Student: What sort of surface does the binder cover on this LURP-one-related family protein from a Methanomassiliicoccales archaeon?

Tutor: Mostly loops bearing aromatic, aliphatic and basic side chains, along with some strand residues and one face of a helix. The structures and every shift in binding we discuss are computed, not measured.

Student: The target sequence is: MSGELGCIDVPSLRWEQPKWTQRLHRLVCGETVYATMEWPQAFRSTAVSNSREGRYTFKRGGFLHPFITVRRQEFEMEIAKLSLDWKGSGELLFTNAQRFTFARDGLVRFDYQVTDHRGALLFSLKKEMSAIKHSGEVHITPAGLDHRDIALLVTIAWYLAVMVTEDAAAASSASVASG

The starting design, a three-helix minibinder of 76 residues, is: GDEELRKLAVDFAKSMTHLRRLIFFFASQLDDDDEELIKFLDKLFDLMKEVAKEAEEVVGDNEEILKAMDEVYENS

A model of the two together, with the target as the first chain:
Amino acid sequence: MSGELGCIDVPSLRWEQPKWTQRLHRLVCGETVYATMEWPQAFRSTAVSNSREGRYTFKRGGFLHPFITVRRQEFEMEIAKLSLDWKGSGELLFTNAQRFTFARDGLVRFDYQVTDHRGALLFSLKKEMSAIKHSGEVHITPAGLDHRDIALLVTIAWYLAVMVTEDAAAASSASVASG
Amino acid sequence: GDEELRKLAVDFAKSMTHLRRLIFFFASQLDDDDEELIKFLDKLFDLMKEVAKEAEEVVGDNEEILKAMDEVYENS
Repeated sequence: MSGELGCIDVPSLRWEQPKWTQRLHRLVCGETVYATMEWPQAFRSTAVSNSREGRYTFKRGGFLHPFITVRRQEFEMEIAKLSLDWKGSGELLFTNAQRFTFARDGLVRFDYQVTDHRGALLFSLKKEMSAIKHSGEVHITPAGLDHRDIALLVTIAWYLAVMVTEDAAAASSASVASG
Repeated sequence: GDEELRKLAVDFAKSMTHLRRLIFFFASQLDDDDEELIKFLDKLFDLMKEVAKEAEEVVGDNEEILKAMDEVYENS
């Protein structure tokens, strides 16, 4: 359905995966879709996000120094890089020197808090633990609602939480037949 | 020679990637009040980081081997 995407102007949104057989996720509130994320290749980490702020490509890399790159899809020019520790937390740095902290809330859950360089909370993400049908709740603060890059930041946090969730699930896949 | 080091480095990256995923899985199965186990897994991440640093020092400036290690993680 439609490429009609809302501008994020509400404080509570939900990530959902409508069909478990499709790697297509939507950020929604009621009937409004604010962003989407999809993986063009089923066995690769590269994802494409779409929102009113544009289309971006996310890809993870690095072994000793894990990271997620953020590129504008049209130009494939890197505009930001999230540098990660091995526990799944990190710092996002834009090429224009803006920075944000993506902090994982403990090791048990896949929850994140995202703060700006002054420590102001922009939003939190509470991800459900399932890697079969991904879902999560996003709670955006007034500071987050005023931020021009809020949709991009929320999609980056979602990509990170999904990747960590799928890494955990991959470790258990020896008991599940897959093709 | 350099080919043996490359193979060892790639095998190490594969093993560490799998171990990191196992730790994520085990942590996700715990309760928030399993404090001793959570603390143990946190320490295990710290130890893995130190072992990875030692591996980086052994590989040194060999950019071809470092790239091969990165590709294991990027492709997994």

Taking that as the reference, what happens with R20K and D46Y in the binder?

Tutor: Predicted binding is reduced. In the reference, binder R20 lies against target W86, hydrogen bonds to its backbone and pairs with D167, while binder D46 forms a salt bridge with target K87. The mutant has no reliable placement, so disruption of those links is only an inference. The reference stays.

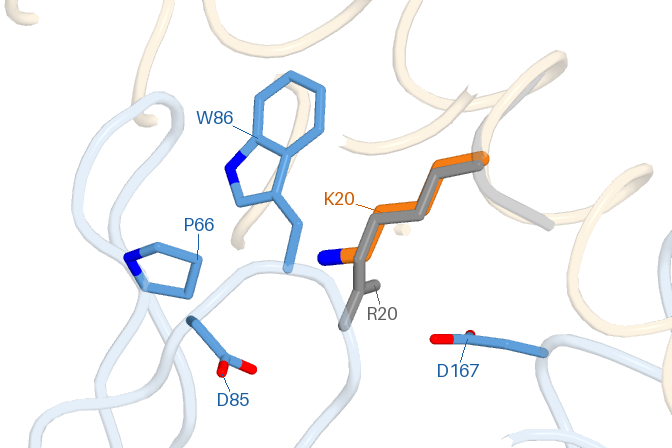
R20K near target W86 and D167, with the old side chain gray, the new one orange and target residues blue. In every panel, a dashed line is a polar contact in that particular model; some don't hold up in repeat predictions, and the text doesn't count them.

Student: What about D42S with Y73A?

Tutor: Computed binding goes up sharply, and this mutant becomes the reference. In helix 2, S42 replaces a salt bridge to target K87 with a hydrogen bond. In helix 3, Y73 lies across target R60, G61, G62 and P66, whereas alanine only grazes R60 and G62. Binder K49 also gains contact with target L64. Removing the ring may let the binder settle better, but either change could be responsible.

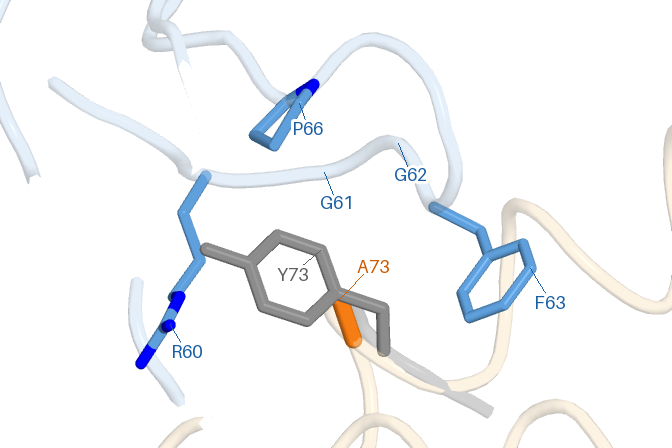
Y73A beside target R60, G61, G62 and P66.

Student: And D31Y, S42K and E74T together?

Tutor: Predicted binding falls steeply, so we keep none of them. In the reference, D31 brushes target V108, S42 bonds to K87 and E74 rests on G61. The mutant's position is uncertain. A lysine facing target K87 could be repelled, though the other changes may matter too.

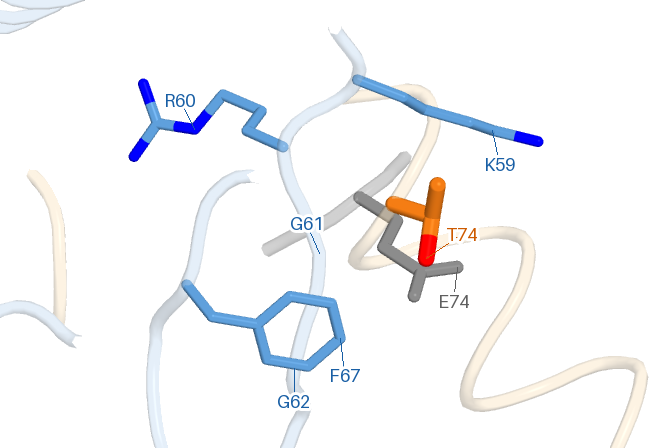
E74T near target K59, R60 and G61.

Student: How does F45L with A52V fare?

Tutor: Computed binding goes down a long way, and the reference stands. L45 keeps phenylalanine's contacts with target K87 and L107 but misses W86. V52 adds target L64 to alanine's partners, F63 and W86, while binder M16 loses W86. The branched valine may crowd this hydrophobic cluster, but this mutant cannot separate the changes.

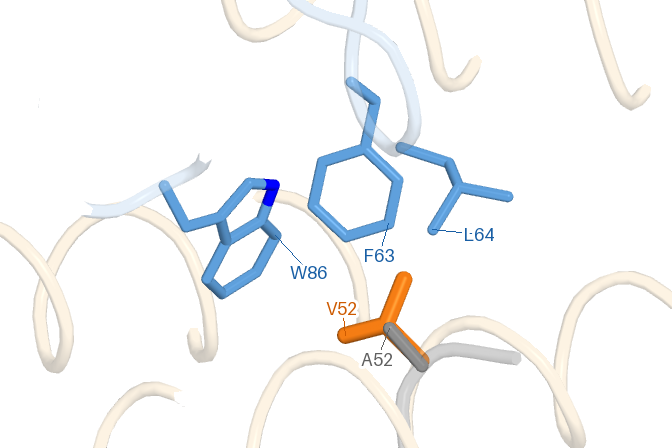
A52V among target F63, L64 and W86.

Student: What does F45L do alone?

Tutor: Predicted binding is improved, making this the reference. Leucine again touches target K87 and L107 without W86, and binder R20 loses its hydrogen bond to the W86 backbone. Those losses don't explain the gain. The comparison does implicate A52V in the previous drop, suggesting little spare room there.

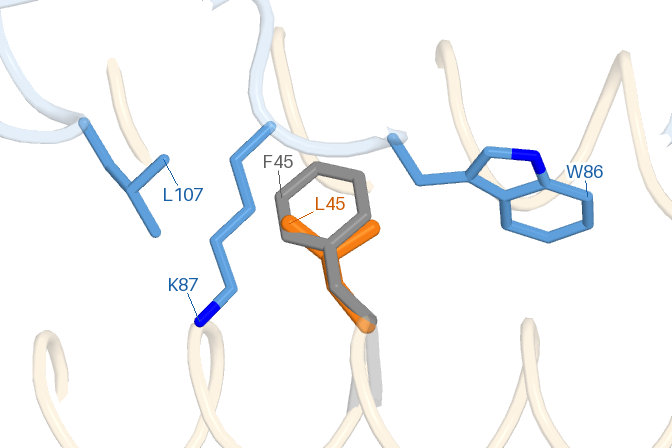
F45L beside target W86, K87 and L107.

Student: Suppose we make R21H and L41D.

Tutor: Predicted binding is greatly reduced, and both are discarded. Binder R21 pairs with target D167, although it sits near the like-charged R60, and L41 only skims L107. No dependable arrangement emerges for the mutant. Losing the salt bridge could hurt, as could putting a charge where leucine may support the binder's fold.

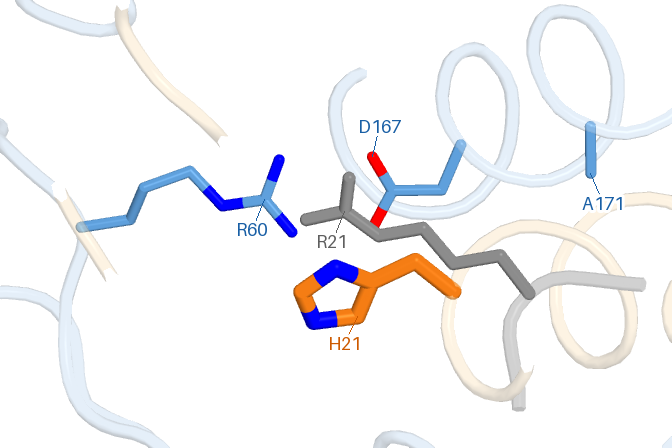
R21H laid onto the reference's pose, near target R60, D167 and A171.

Student: What about shortening an acid, with E74D?

Tutor: Predicted binding is essentially unchanged. In the current reference, E74 rests against target K59 and forms a salt bridge with it. Aspartate keeps the bridge and trades the packing for a hydrogen bond to target S45. Either acid seems to serve, and E74 stays.

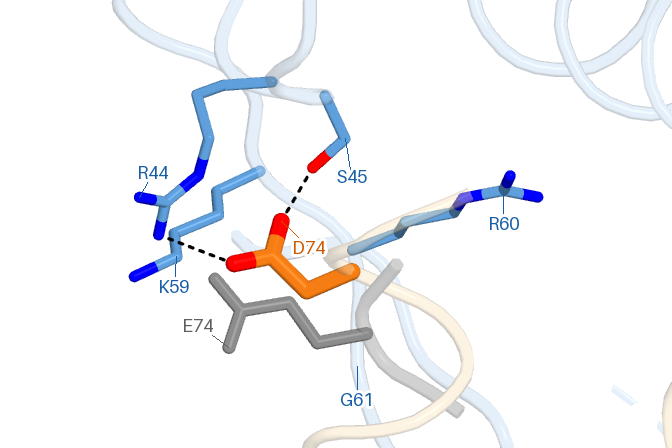
E74D near target S45 and K59.

Student: And L45G with D70E?

Tutor: Computed binding drops heavily, with no trustworthy fit to inspect, so the reference holds. Glycine removes the side chain touching target K87 and L107 and tends to destabilize helices. Binder D70 hydrogen bonds to the backbone at target G62 and F63, a geometry that a longer acid might spoil. Either could be the cause.

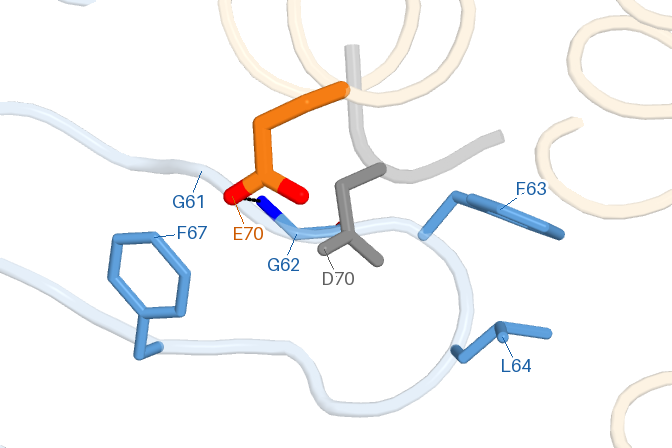
D70E beside target G62, F63 and L64.

Student: What happens with L30A and S42D?

Tutor: Computed binding goes down, and neither is kept. Loop position 30 has only glancing contact with target V108, before and after. D42 regains its salt bridge to target K87 and packs against it, so restoring a charge pair doesn't guarantee a gain. Serine may suit the spot better, or L30 may support the binder's loop.

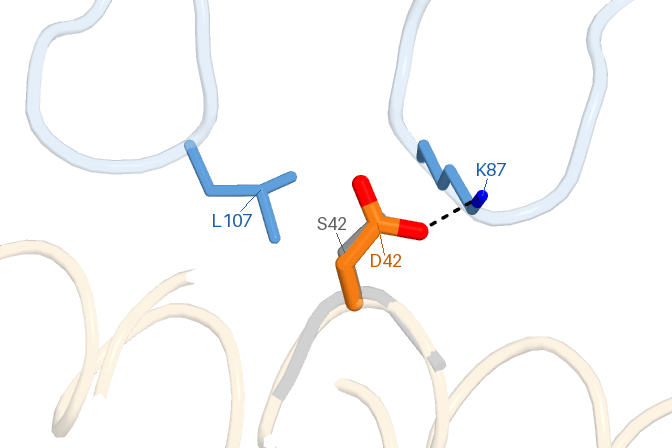
S42D near target K87 and L107.

Student: How about L41F and L45M?

Tutor: Predicted binding stays about level, as the reference remains in place. F41, like leucine, hardly reaches target L107. M45 keeps K87 and exchanges L107 for W86. These hydrophobic replacements seem tolerated, at least as a pair.

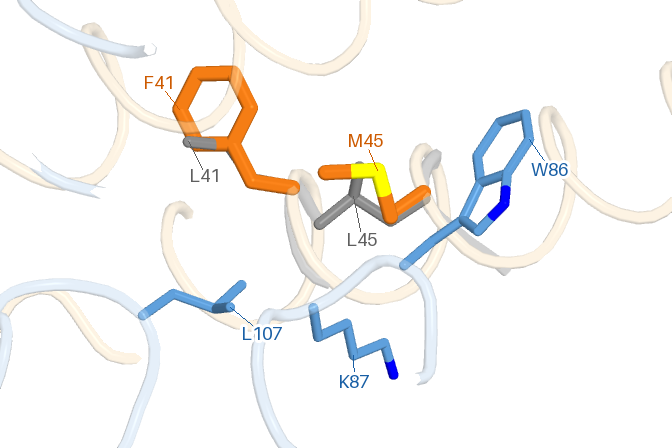
L45M and L41F near target W86, K87 and L107.

Student: Then A13M, L45A and D70E?

Tutor: Predicted binding is severely reduced, and the mutant cannot be placed with confidence. Binder A13 sits against target F63, where methionine may be too large. Alanine at 45 may not reach K87 and L107, and E70 could disturb the backbone bonds. As before, a small residue at 45 comes with D70E, so their effects remain entangled. We keep the reference.

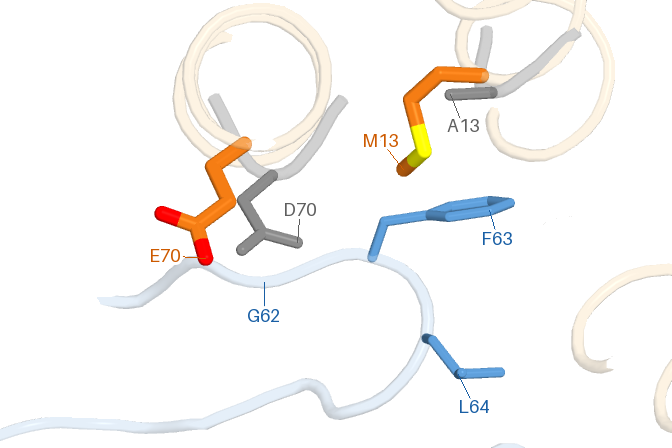
D70E and A13M laid onto the reference's pose, near target G62, F63 and L64.

Student: In helix 1, what do R21N, L22M and S28A do?

Tutor: They bring computed binding down and are not retained. N21 still touches target D167 but gives up the salt bridge. M22 extends from target A171 to S172 and S175, A28 adds M129 to F110, and binder H18 gains a hydrogen bond to S175. Broader contact doesn't yield a better prediction here, and the culprit is unclear.

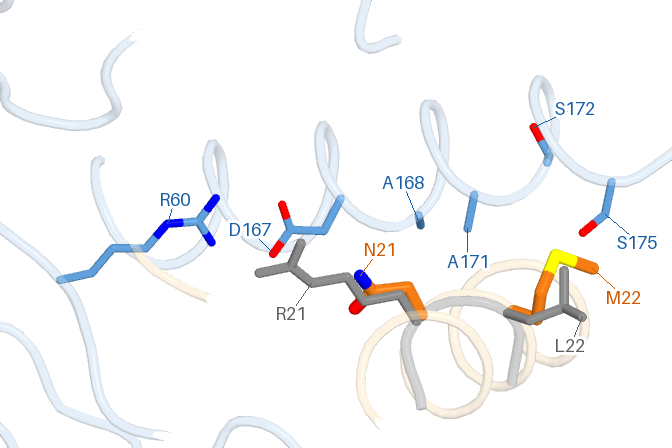
R21N and L22M along target D167, A171, S172 and S175.

Student: What about F25Y and D31S?

Tutor: Computed binding goes up, giving a new reference. Y25 covers target A168 and S172 just as phenylalanine does, and S31, like aspartate, only grazes V108. The contacts don't explain the improvement. A hydroxyl may suit this partly polar helix face, or serine may suit the binder's loop.

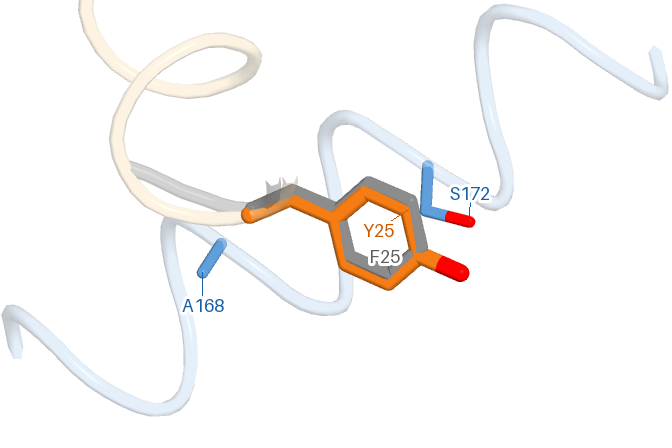
F25Y against target A168 and S172.

Student: And R21H, I65V and K67D?

Tutor: Predicted binding is improved, and all three enter the reference. H21 packs against target D167 and hydrogen bonds to it, replacing arginine's salt bridge without its like-charge approach to R60. Positions 65 and 67 in helix 3 make no lasting target contact, before or after. We can't assign credit, but tolerance of histidine here points to L41D as the likelier problem earlier.

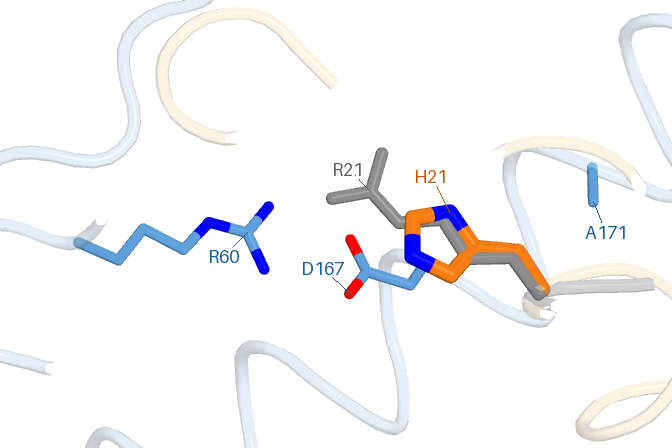
R21H near target R60, D167 and A171.

Student: What if H21R is combined with K49Q?

Tutor: Computed binding goes down, so the reference is retained. R21 recovers both the D167 salt bridge and its closeness to target R60. Q49 keeps target W86 but loses lysine's packing on L64. Elsewhere, binder F24 gains target A168, while H18 loses A171 and A73 loses G61.

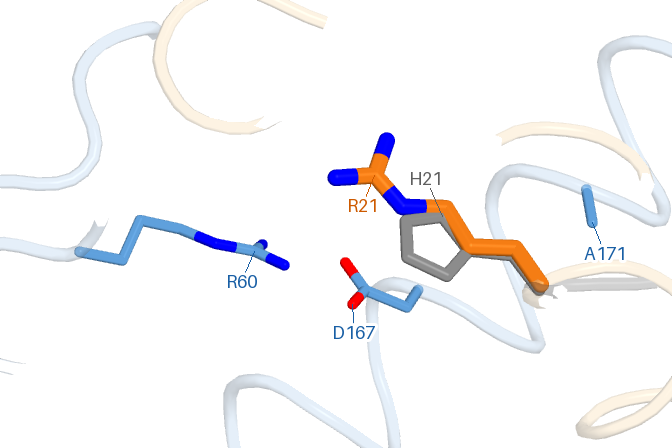
H21R beside target R60, D167 and A171.

Student: And K7E with K49Q?

Tutor: Predicted binding is reduced here too, and both are dropped. Position 7 has no persistent target contact with either residue. Q49 touches target W86 and hydrogen bonds to the L64 backbone, but again doesn't pack against L64. Lysine's long carbon chain may fit these hydrophobic neighbors better.

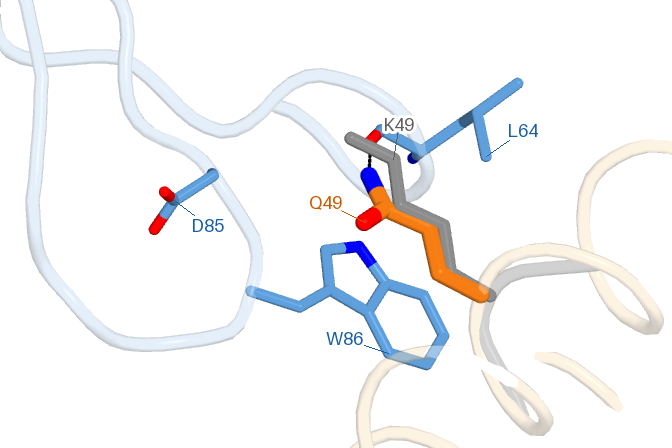
K49Q near target L64 and W86.

Student: What does H21R do by itself?

Tutor: It leaves predicted binding about the same, and H21 stays. Arginine again pairs with target D167 near R60, and the shifts at binder F24, H18 and A73 recur. Binder R20 also approaches R60, and E74 gains a salt bridge to target K59. Attraction and repulsion may balance out. This implicates K49Q in its pairing with H21R, and suggests that the earlier gain owes more to I65V or K67D than to histidine.

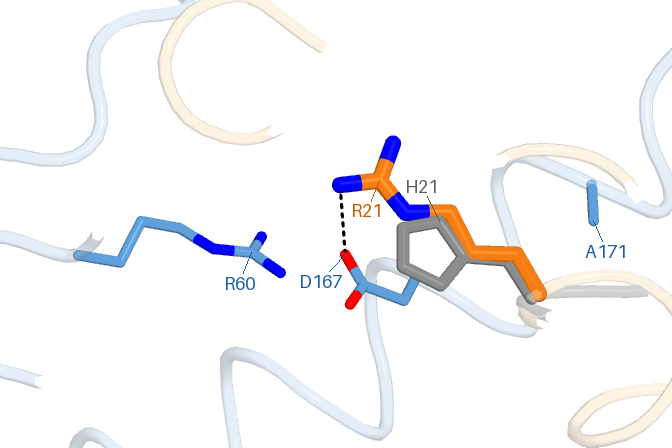
H21R with target R60, D167 and A171.

Student: How about S15T?

Tutor: Predicted binding is effectively unchanged, so S15 remains. Neither side chain holds a contact with the target, and binder F24 picks up target W86 without evident benefit.

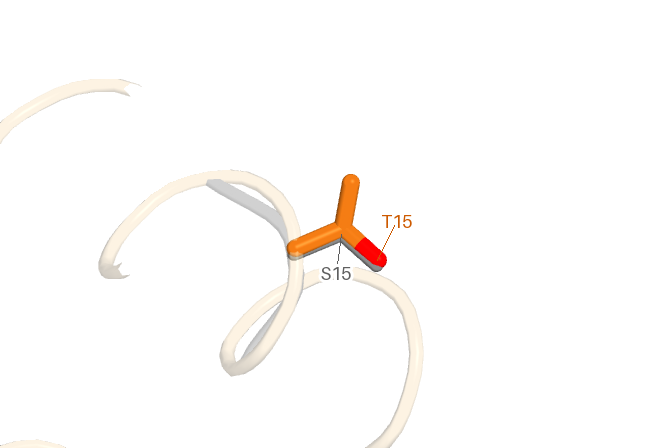
S15T, with no target residue close enough to be drawn.

Student: Which design comes out best overall?

Tutor: The current reference, carrying R21H, F25Y, D31S, D42S, F45L, I65V, K67D and Y73A. Its interface is confidently modelled, and its predicted binding is far better than the starting design's.

Its sequence is: GDEELRKLAVDFAKSMTHLRHLIFYFASQLSDDDEELIKFLSKLLDLMKEVAKEAEEVVGDNEEVLDAMDEVAENS

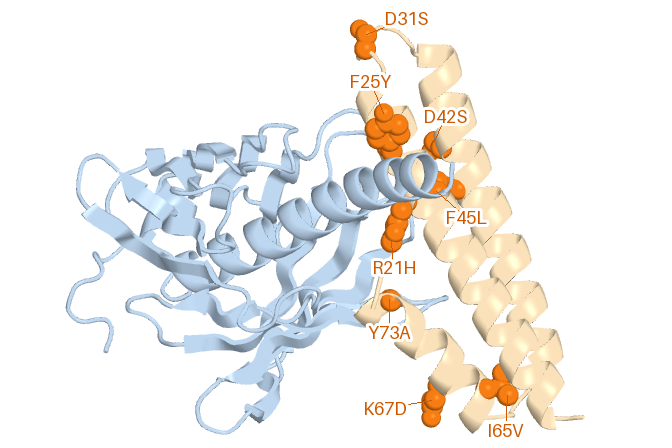
The final complex, with the target pale blue, the binder pale orange and the changed side chains as orange spheres.

Student: So what does this target want from a binder?

Tutor: The predictions favor a close hydrophobic fit around target F63, L64 and W86, supplied by binder F12, A13, M16, M48, A52 and M69, plus the carbon chains of R20 and K49. Position 52 appears best kept small. At 45, facing target K87 and L107, leucine is preferred to phenylalanine, and methionine seems tolerated. Binder A27, S28 and I38 cover target L107, F110 and V108.

Along the target helix, the best design has aromatics at 24 and 25, and either histidine or arginine serves opposite D167. Its polar anchors are S42 and D46 at target K87, D32 at R109, and D70 at the G62 and F63 backbone, with a small A73 nearby. Several of these are never varied alone, so their importance is inferred from the modelled contacts.

The predictions argue most clearly against valine at 52 and glutamine at 49. With less certainty, because other changes accompany them, they suggest avoiding a charge at 41, lysine at 42, glycine or alanine at 45, and a longer acid at 70.